Editing a minibinder against a bacterial ArsR family regulator

The target was a bacterial transcriptional regulator of the ArsR family. The site was largely helical, formed by residues near the start of the chain and a longer stretch toward its end.

The target sequence: MAVHLTFAALGDPTRRALVERLTRGEATVSELAVPHDMSLPAVTKHLRVLEDAGLLTRRKRGRTVVCSLNRAPLAEAQSWLIDRQRMWSANLDRLERFLIEEKDA

The starting binder, a 92-residue minibinder: SERRRRVLARMSPEDRAKYLEKRAELDALAAEVARDPRLQPSAVARHRAENGGDPDKPYELTPAQQATLERILRAQGEILALLRKNYPERFQ

A model of the two together, with the target as the first chain:
Amino acid sequence: MAVHLTFAALGDPTRRALVERLTRGEATVSELAVPHDMSLPAVTKHLRVLEDAGLLTRRKRGRTVVCSLNRAPLAEAQSWLIDRQRMWSANLDRLERFLIEEKDA
Amino acid sequence: SERRRRVLARMSPEDRAKYLEKRAELDALAAEVARDPRLQPSAVARHRAENGGDPDKPYELTPAQQATLERILRAQGEILALLRKNYPERFQ
């Protein structure tokens, strides 16, 4: 289930950009907000979605909050997709056959 | 194919067009993944074996590779949504 939360969290282009920035190192919430021209509440909402998916950790340092990327869950989600890549087209083909095969009443 | 034509038969013209578009997108992206050596299960397994599954050494993909996998997931979700819409009795 954690993998599905990871993919839902990364469905948004802003959240993908935040993750890419965090691959280069930790950052404060303010530092993350500037490139996106977003209010702090707006960026904090995106960060909470990433945190709930397990993709980042927030930590206080003095008066600031620092975000860092949890790389392991991201790598796990990517590995899961790679392992299933062949199955996606085939699974949809199988579902299509099921839908028309019918059971009729 | 005939299967696909039968699946589409109950769909509106708008839903058929979207289904075909997304199915073609998914199939093309899956083929792209199949041709990328770094996106093969064996490459992931080899990295895992070389690093003992160390969580500090994750298998990292390029942003482009990551985007491809994310597009596959989105296309699959859109396809499934169209199938659930047009075949609700099969998704209970």
């Amino acid at each position: 289930m954690a993998v599905h939360l990871t993919f839902a969290a990364l469905g948004d282009p802003t959240r993908r950009a935040l993750v890419e920035r965090l691959t280069r190192g930790e950052a404060t919430v303010s530092e993350l907000a500037v490139p996106h021209d977003m209010s702090l509440p707006a960026v904090t909402k995106h960060l909470r979605v990433l945190e709930d998916a397990g993709l980042l950790t927030r930590r206080k340092r003095g008066r600031t909050v620092v975000c860092s990327l949890n790389r392991a869950p991201l790598a796990e989600a990517q590995s899961w997709l790679i392992d299933r890549q062949r199955m996606w087209s085939a699974n949809l083909d199988r579902l299509e056959r099921f839908l028309i095969e019918e059971k009729d009443a | 194919s005939e299967r696909r034509r039968r699946v589409l038969a109950r769909m509106s013209p708008e839903d058929r067009a979207k289904y075909l578009e997304k199915r073609a997108e998914l199939d093309a992206l899956a083929a792209e993944v199949a041709r990328d050596p770094r996106l093969q299960p064996s490459a992931v397994a080899r990295h895992r074996a070389e690093n003992g599954g160390d969580p500090d050494k994750p298998y990292e993909l390029t942003p482009a590779q990551q985007a491809t996998l994310e597009r596959i997931l989105r296309a699959q979700g859109e396809i499934l949504a169209l199938l659930r819409k047009n075949y609700p009795e099969r998704f209970q």

All structures and outcomes here were computed, with predictions standing in for laboratory assays. Each mutant was built from, and compared with, the best design so far, called the incumbent. Edited residues always belong to the binder. The starting design had no reliable bound pose.

The first mutant had glycine in place of Ala30 in helix 2 and, in loops, glutamate in place of Gln40 and glutamine in place of Phe91. It was predicted to be harmful. Glycine tends to weaken helices, but with no dependable pose, contacts could not explain the result.

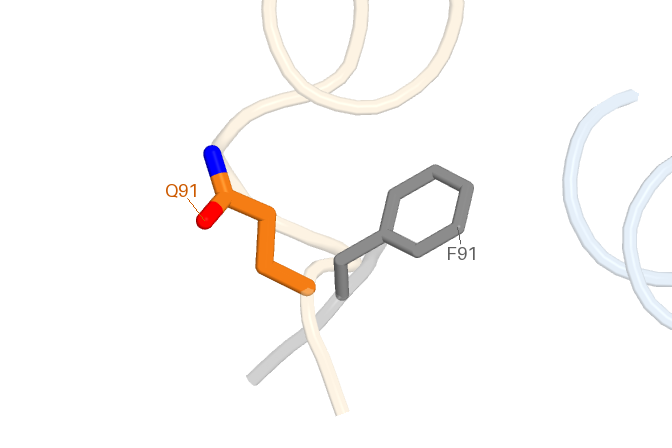
Glutamine in place of Phe91, with no target residue close enough to draw; close-ups show old side chains gray, new ones orange and target residues blue. Only one of the repeated predictions is pictured each time, with dashes for its possible hydrogen bonds; only those that persist from model to model count as bonds in the text.

Serine in place of Asp27, in helix 2, was predicted to be harmless. The serine found no lasting partner on the target, and the starting design stayed.

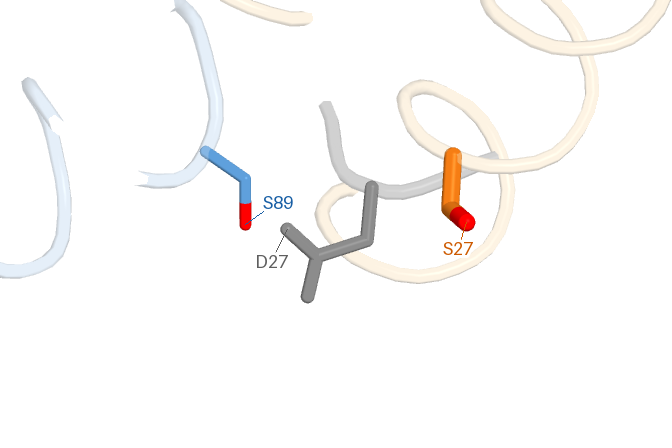
Serine in place of Asp27, with target Ser89.

Tryptophan in place of Tyr19, also in helix 2, was predicted to destabilize the complex. It traded a hydroxyl for a larger ring system, though neither version docked reliably enough to show why that mattered.

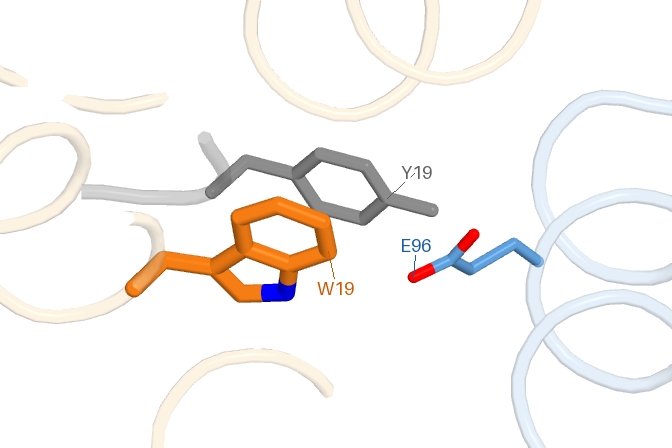
Tryptophan in place of Tyr19, with target Glu96.

Next came alanine in place of Arg6 (helix 1), leucine in place of Arg23 and isoleucine in place of Val33 (helix 2), and lysine in place of Leu39 (a loop). Predicted stability hardly changed. The pose remained uncertain, and the edits were dropped.

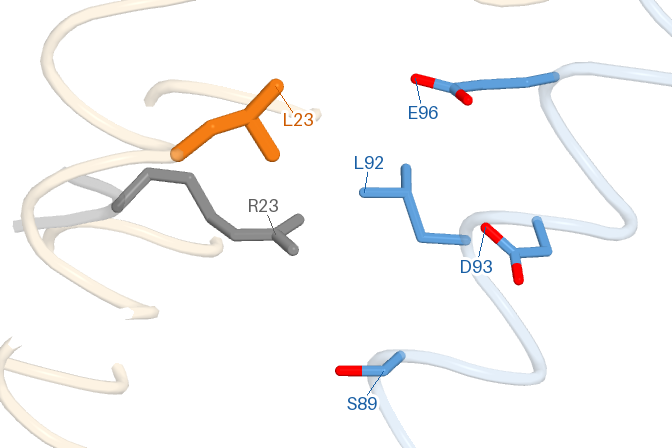
Leucine in place of Arg23, with target Ser89, Leu92, Asp93 and Glu96.

Another mutant combined lysine in place of Arg4 (helix 1), glycine in place of Tyr19, leucine in place of Arg23 and methionine in place of Phe91. The set was predicted to be harmful. Again there were no trustworthy contacts to interpret.

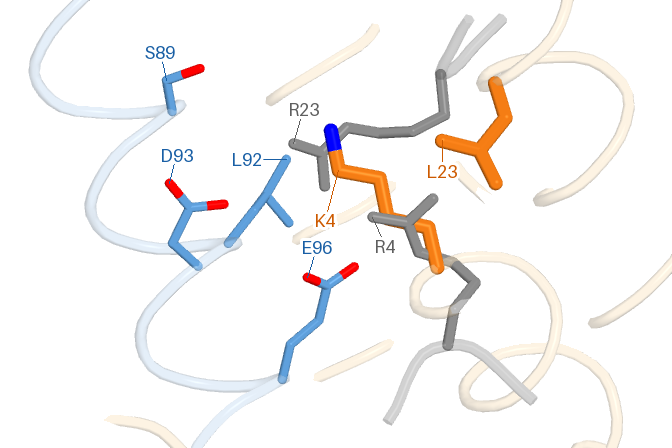
Leucine in place of Arg23 and lysine in place of Arg4, with target Ser89, Leu92, Asp93 and Glu96.

Asparagine in place of Leu39 came with three edits in helix 4: lysine in place of Gln76, and phenylalanine in place of both Leu80 and Leu83. These were predicted to destabilize the complex. The added aromatic bulk brought no settled pose.

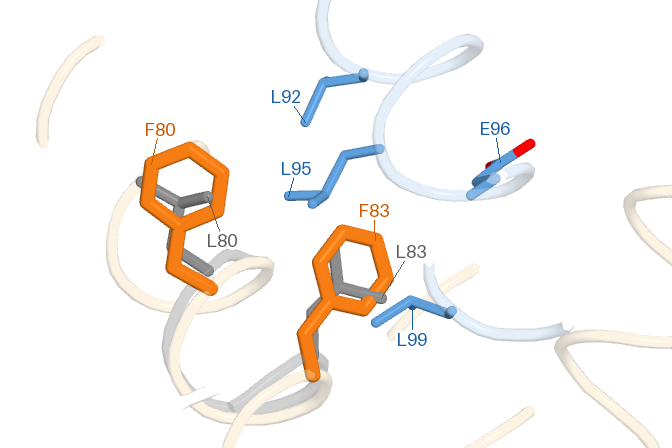
Phenylalanine in place of Leu80 and Leu83, with target Leu92, Leu95, Glu96 and Leu99.

Isoleucine in place of Arg3 (helix 1), with alanine in place of Leu73 and phenylalanine in place of Gln76 (helix 4), was predicted to stabilize the complex. A credible pose emerged. Ile3 lay against target Glu96, Arg97 and Ile100, Phe76 met target Trp88 and Leu92, and Ala73 grazed target Leu81. Swapping polar side chains for nonpolar ones plausibly suited these greasy patches, although no edit was tested alone. This mutant became the incumbent.

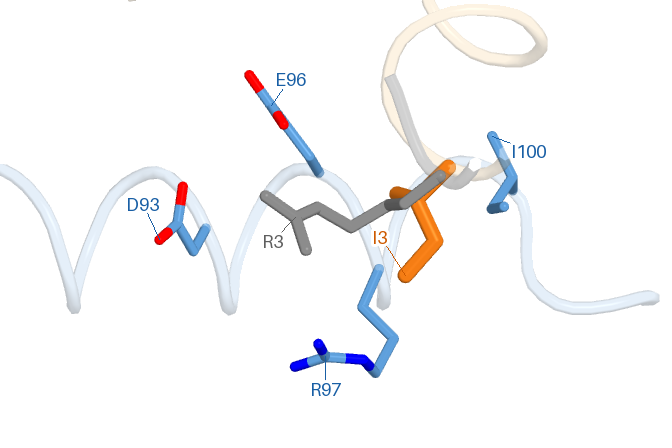
Isoleucine in place of Arg3, with target Asp93, Glu96, Arg97 and Ile100.

Glutamate in place of Tyr19 was predicted to be harmful. The tyrosine had hydrogen-bonded to target Glu96, and without it the pose became uncertain. The edit probably cost that bond and set two negative charges side by side.

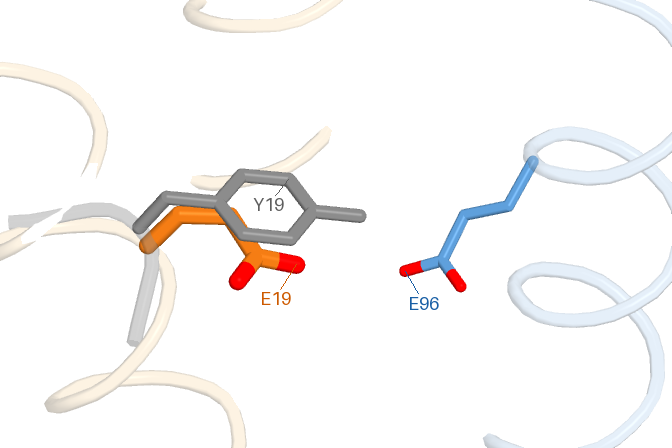
Glutamate in place of Tyr19, overlaid on the incumbent's pose, with target Glu96.

Leucine in place of Ala81, in helix 4, was predicted to be helpful. Alanine had made no consistent contact, whereas leucine reached target Ala8, Gly11 and Asp12. Small residues such as alanine and glycine leave room on a helix face, which leucine probably filled. Elsewhere, binder Ala30 and Val33 gained packing on target Trp88, while some packing on target Ile82 and Leu92 disappeared. The edit was kept.

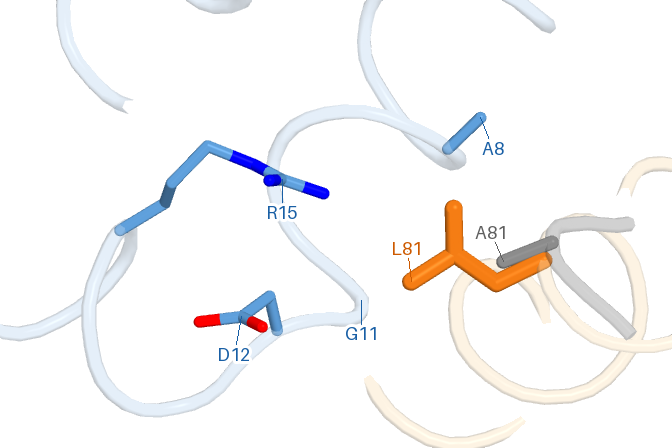
Leucine in place of Ala81, with target Ala8, Gly11, Asp12 and Arg15.

Histidine in place of Val44 (helix 3), leucine in place of Ile72 (helix 4) and phenylalanine in place of Leu81 were together predicted to destabilize the complex. His44 kept valine's contact with target Ile82 and added a hydrogen bond to target Ser79, but the pose shifted. Position 72 exchanged target Leu81 for Gln85, and Phe81 lost the leucine's packing, perhaps because a rigid ring fitted poorly there.

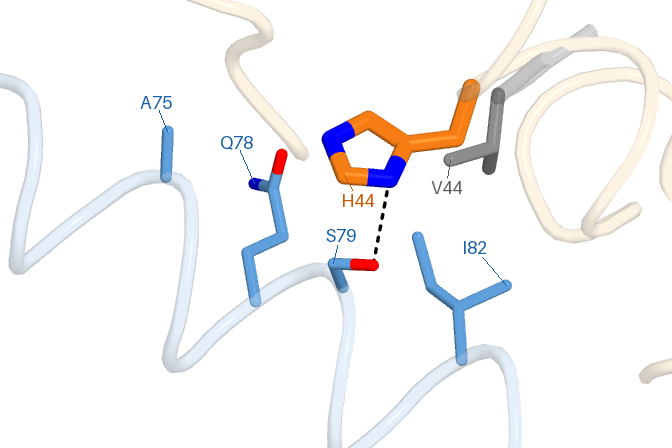
Histidine in place of Val44, with target Ala75, Gln78, Ser79 and Ile82.

Tyrosine in place of both Arg23 and Gly77 (helix 4), with tryptophan in place of Arg90 (a loop), was predicted to be very harmful. No reliable pose survived. Arg23 had formed salt bridges with target Asp93 and Glu96, and Arg90 had hydrogen-bonded to the target backbone at Phe98, Leu99 and Glu101. Gly77 had skimmed target Phe7, Ala8 and Gly11, where a ring may not have fitted. Any of these changes could have been responsible.

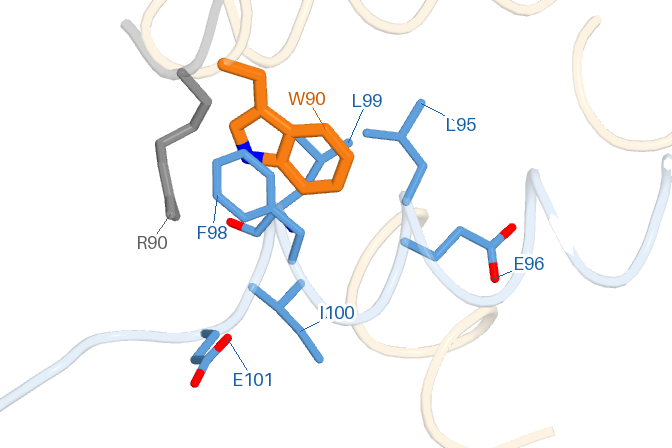
Tryptophan in place of Arg90, overlaid on the incumbent's pose, with target Phe98, Leu99, Ile100 and Glu101.

Glutamate in place of Ala30, paired with threonine in place of Leu83, was predicted to stabilize the complex. Glu30 retained alanine's packing on target Trp88 and added hydrogen bonds to target Ser89 and the backbone of both residues. A carboxylate suits the exposed backbone amides at the start of a helix, which may have been the benefit. Thr83, like the leucine, touched target Leu95 and Leu99. Both edits entered the incumbent, with credit unassigned.

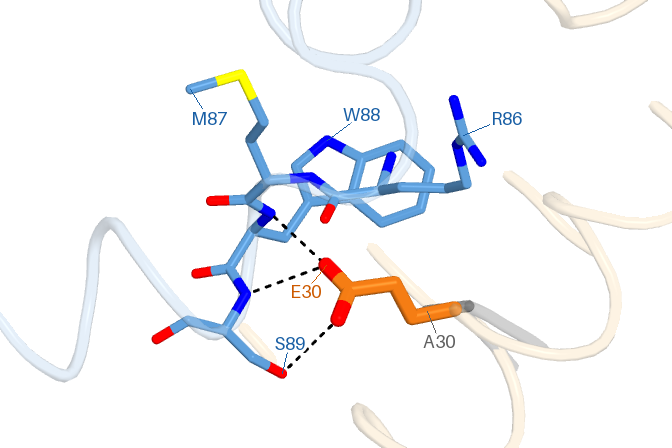
Glutamate in place of Ala30, with target Arg86, Met87, Trp88 and Ser89.

The next mutant carried asparagine in place of both Gln40 and Ile79 (helix 4), glutamine in place of Leu61 (a loop) and lysine in place of Arg90. It was predicted to destabilize the complex severely. Positions 40 and 61 were marginal contacts before and made little contact afterward. Asn79 put a polar amide against target Leu92. Lys90 lost arginine's packing and its hydrogen bonds to the target backbone at Leu99 and Glu101, suggesting that positive charge alone was insufficient.

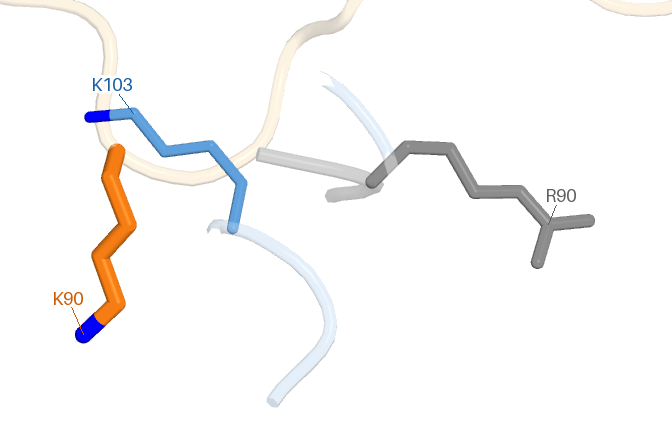
Lysine in place of Arg90, with target Lys103.

Lysine in place of Arg84 (helix 4) and histidine in place of Tyr87 (a loop) were predicted to be very harmful together. Position 84 lost its faint contact with target His4, Leu5 and Ala8, and binder Phe91 left target Leu95. His87 still met target Leu99, as tyrosine had. These modest changes hardly explained so large a drop.

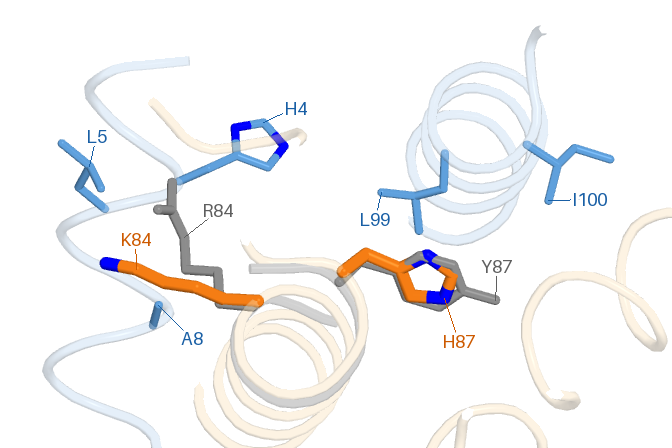
Histidine in place of Tyr87 and lysine in place of Arg84, with target His4, Leu5, Ala8, Leu99 and Ile100.

Tyrosine in place of Arg6, phenylalanine in place of Tyr87 and valine in place of Arg90 were predicted to be harmful. Positions 6 and 87 kept their packing on target Ile100 and Leu99, respectively. Val90 still touched target Phe98 and Leu99, but its side chain could not supply arginine's hydrogen bonds, a likely cost.

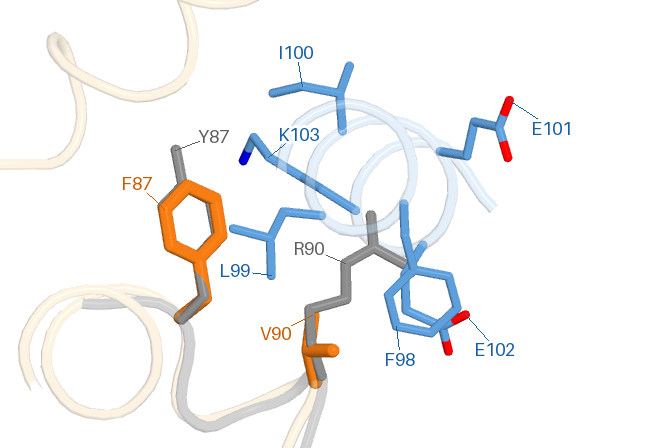
Valine in place of Arg90 and phenylalanine in place of Tyr87, with target residues Phe98 through Lys103.

Alanine in place of both Leu8 (helix 1) and Val33 came with lysine in place of Arg84 and histidine in place of Tyr87. This combination was predicted to be helpful. Position 8 had no stable target contact either way, Ala33 stayed on target Trp88, Lys84 brushed target Ala8, and His87 met target Ile100 instead of Leu99. Binder Arg6 gained a salt bridge to target Glu101, while binder Arg4 traded one with target Glu96 for a hydrogen bond to target Ser89. The alanines had evidently changed the context for a pair that fared badly alone, though contacts did not show how. All four edits were kept.

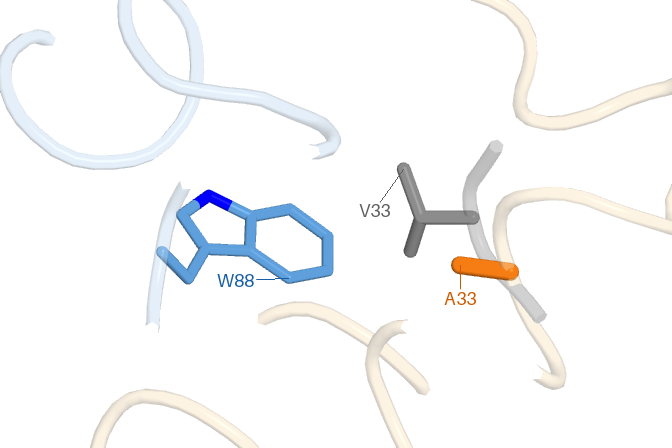
Alanine in place of Val33, with target Trp88.

Serine in place of Thr62, in a loop, was predicted to be harmless. Neither side chain engaged the target, so the lost methyl group presumably mattered little. The incumbent stayed.

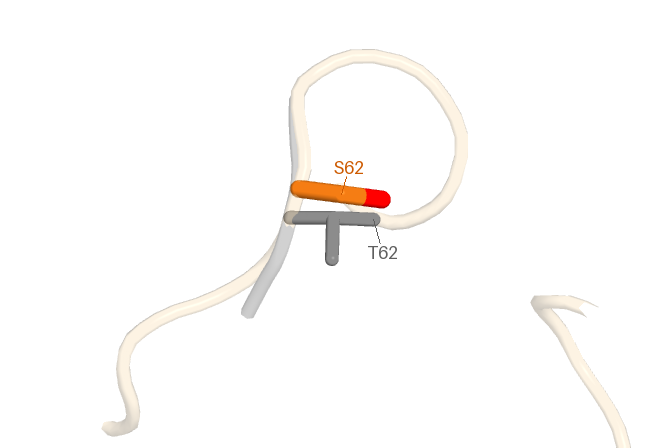
Serine in place of Thr62, with no target residue close enough to draw.

Glutamate in place of Arg6, isoleucine in place of Val7 (helix 1), and leucine in place of both Ala33 and Phe76 were predicted to destabilize the complex. Ile7 preserved valine's contacts, but Glu6 turned the salt bridge with target Glu101 into a meeting of like charges. Leu33 only grazed target Trp88, and Leu76 lost the ring's reach to target Leu81 and Trp88. Both repulsion and poorer packing may have contributed.

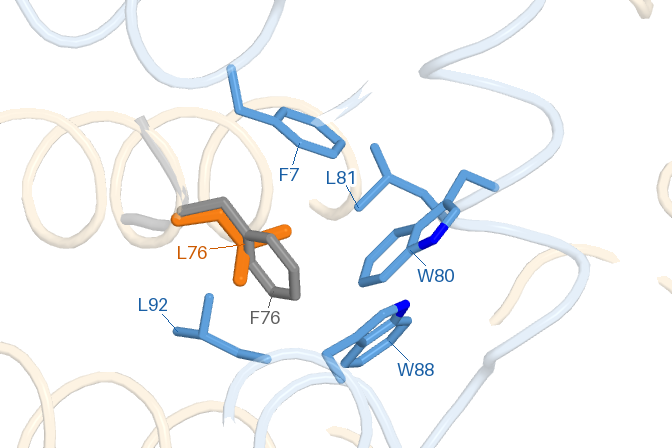
Leucine in place of Phe76, with target Phe7, Trp80, Leu81, Trp88 and Leu92.

Glutamate in place of Asp27, aspartate in place of Ala73, and glutamine in place of both Leu81 and Arg90 were predicted to be strongly destabilizing. The pose became unreliable. Asp27 had hydrogen-bonded to target Ser89, Leu81 had covered target Gly11 and Asp12, and Arg90 had held the target backbone at Leu99 and Ile100. Ala73 had bordered target Phe7 and Leu81, probably poor neighbors for a charge.

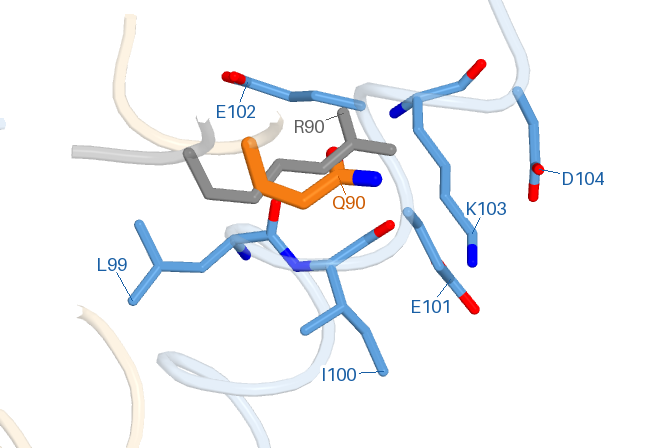
Glutamine in place of Arg90, overlaid on the incumbent's pose, with target residues Leu99 through Asp104.

The best design overall carried Ile3, Ala8, Glu30, Ala33, Ala73, Phe76, Leu81, Thr83, Lys84 and His87. Its complex was confidently modelled and predicted to be far more stable than the starting one.

Its sequence: SEIRRRVAARMSPEDRAKYLEKRAELDALEAEAARDPRLQPSAVARHRAENGGDPDKPYELTPAQQATLERIARAFGEILLLTKKNHPERFQ

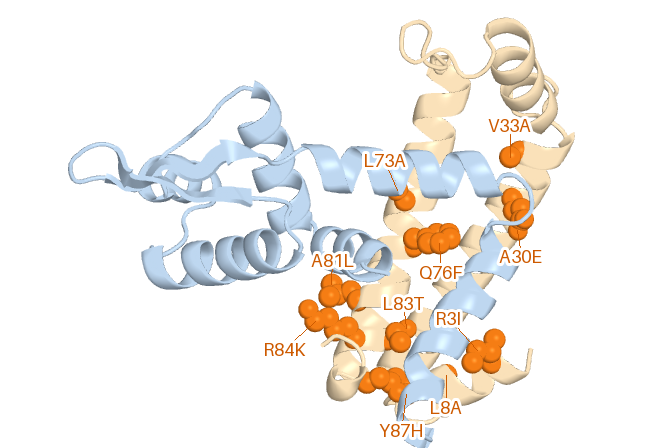
The final complex, with the target pale blue, the binder pale orange and side chains differing from the start as orange spheres.

The predictions favored a nonpolar center on binder helix 4: an aromatic ring at 76 against target Phe7, Trp80, Leu81, Trp88 and Leu92, supported by binder Ile72, Ile79 and Leu80, with leucine at 81 over target Gly11 and Asp12. Binder Ile3 and Val7 extended the packing to target Ile100. Around this, they favored matched polar partners: binder Glu30 at the target backbone from Met87 to Ser89, Tyr19 and Thr83 at target Glu96, Arg23 at target Asp93 and Glu96, and Arg90 at the target backbone near Leu99.

They disfavored acids facing target Glu96 or Glu101, bulk at binder position 77, polar side chains at 73, 79 or 81, and replacing Tyr19 or Arg90. Only the edits at 19 and the leucine at 81 supported these preferences in isolation; the rest were inferred from grouped edits and modelled contacts.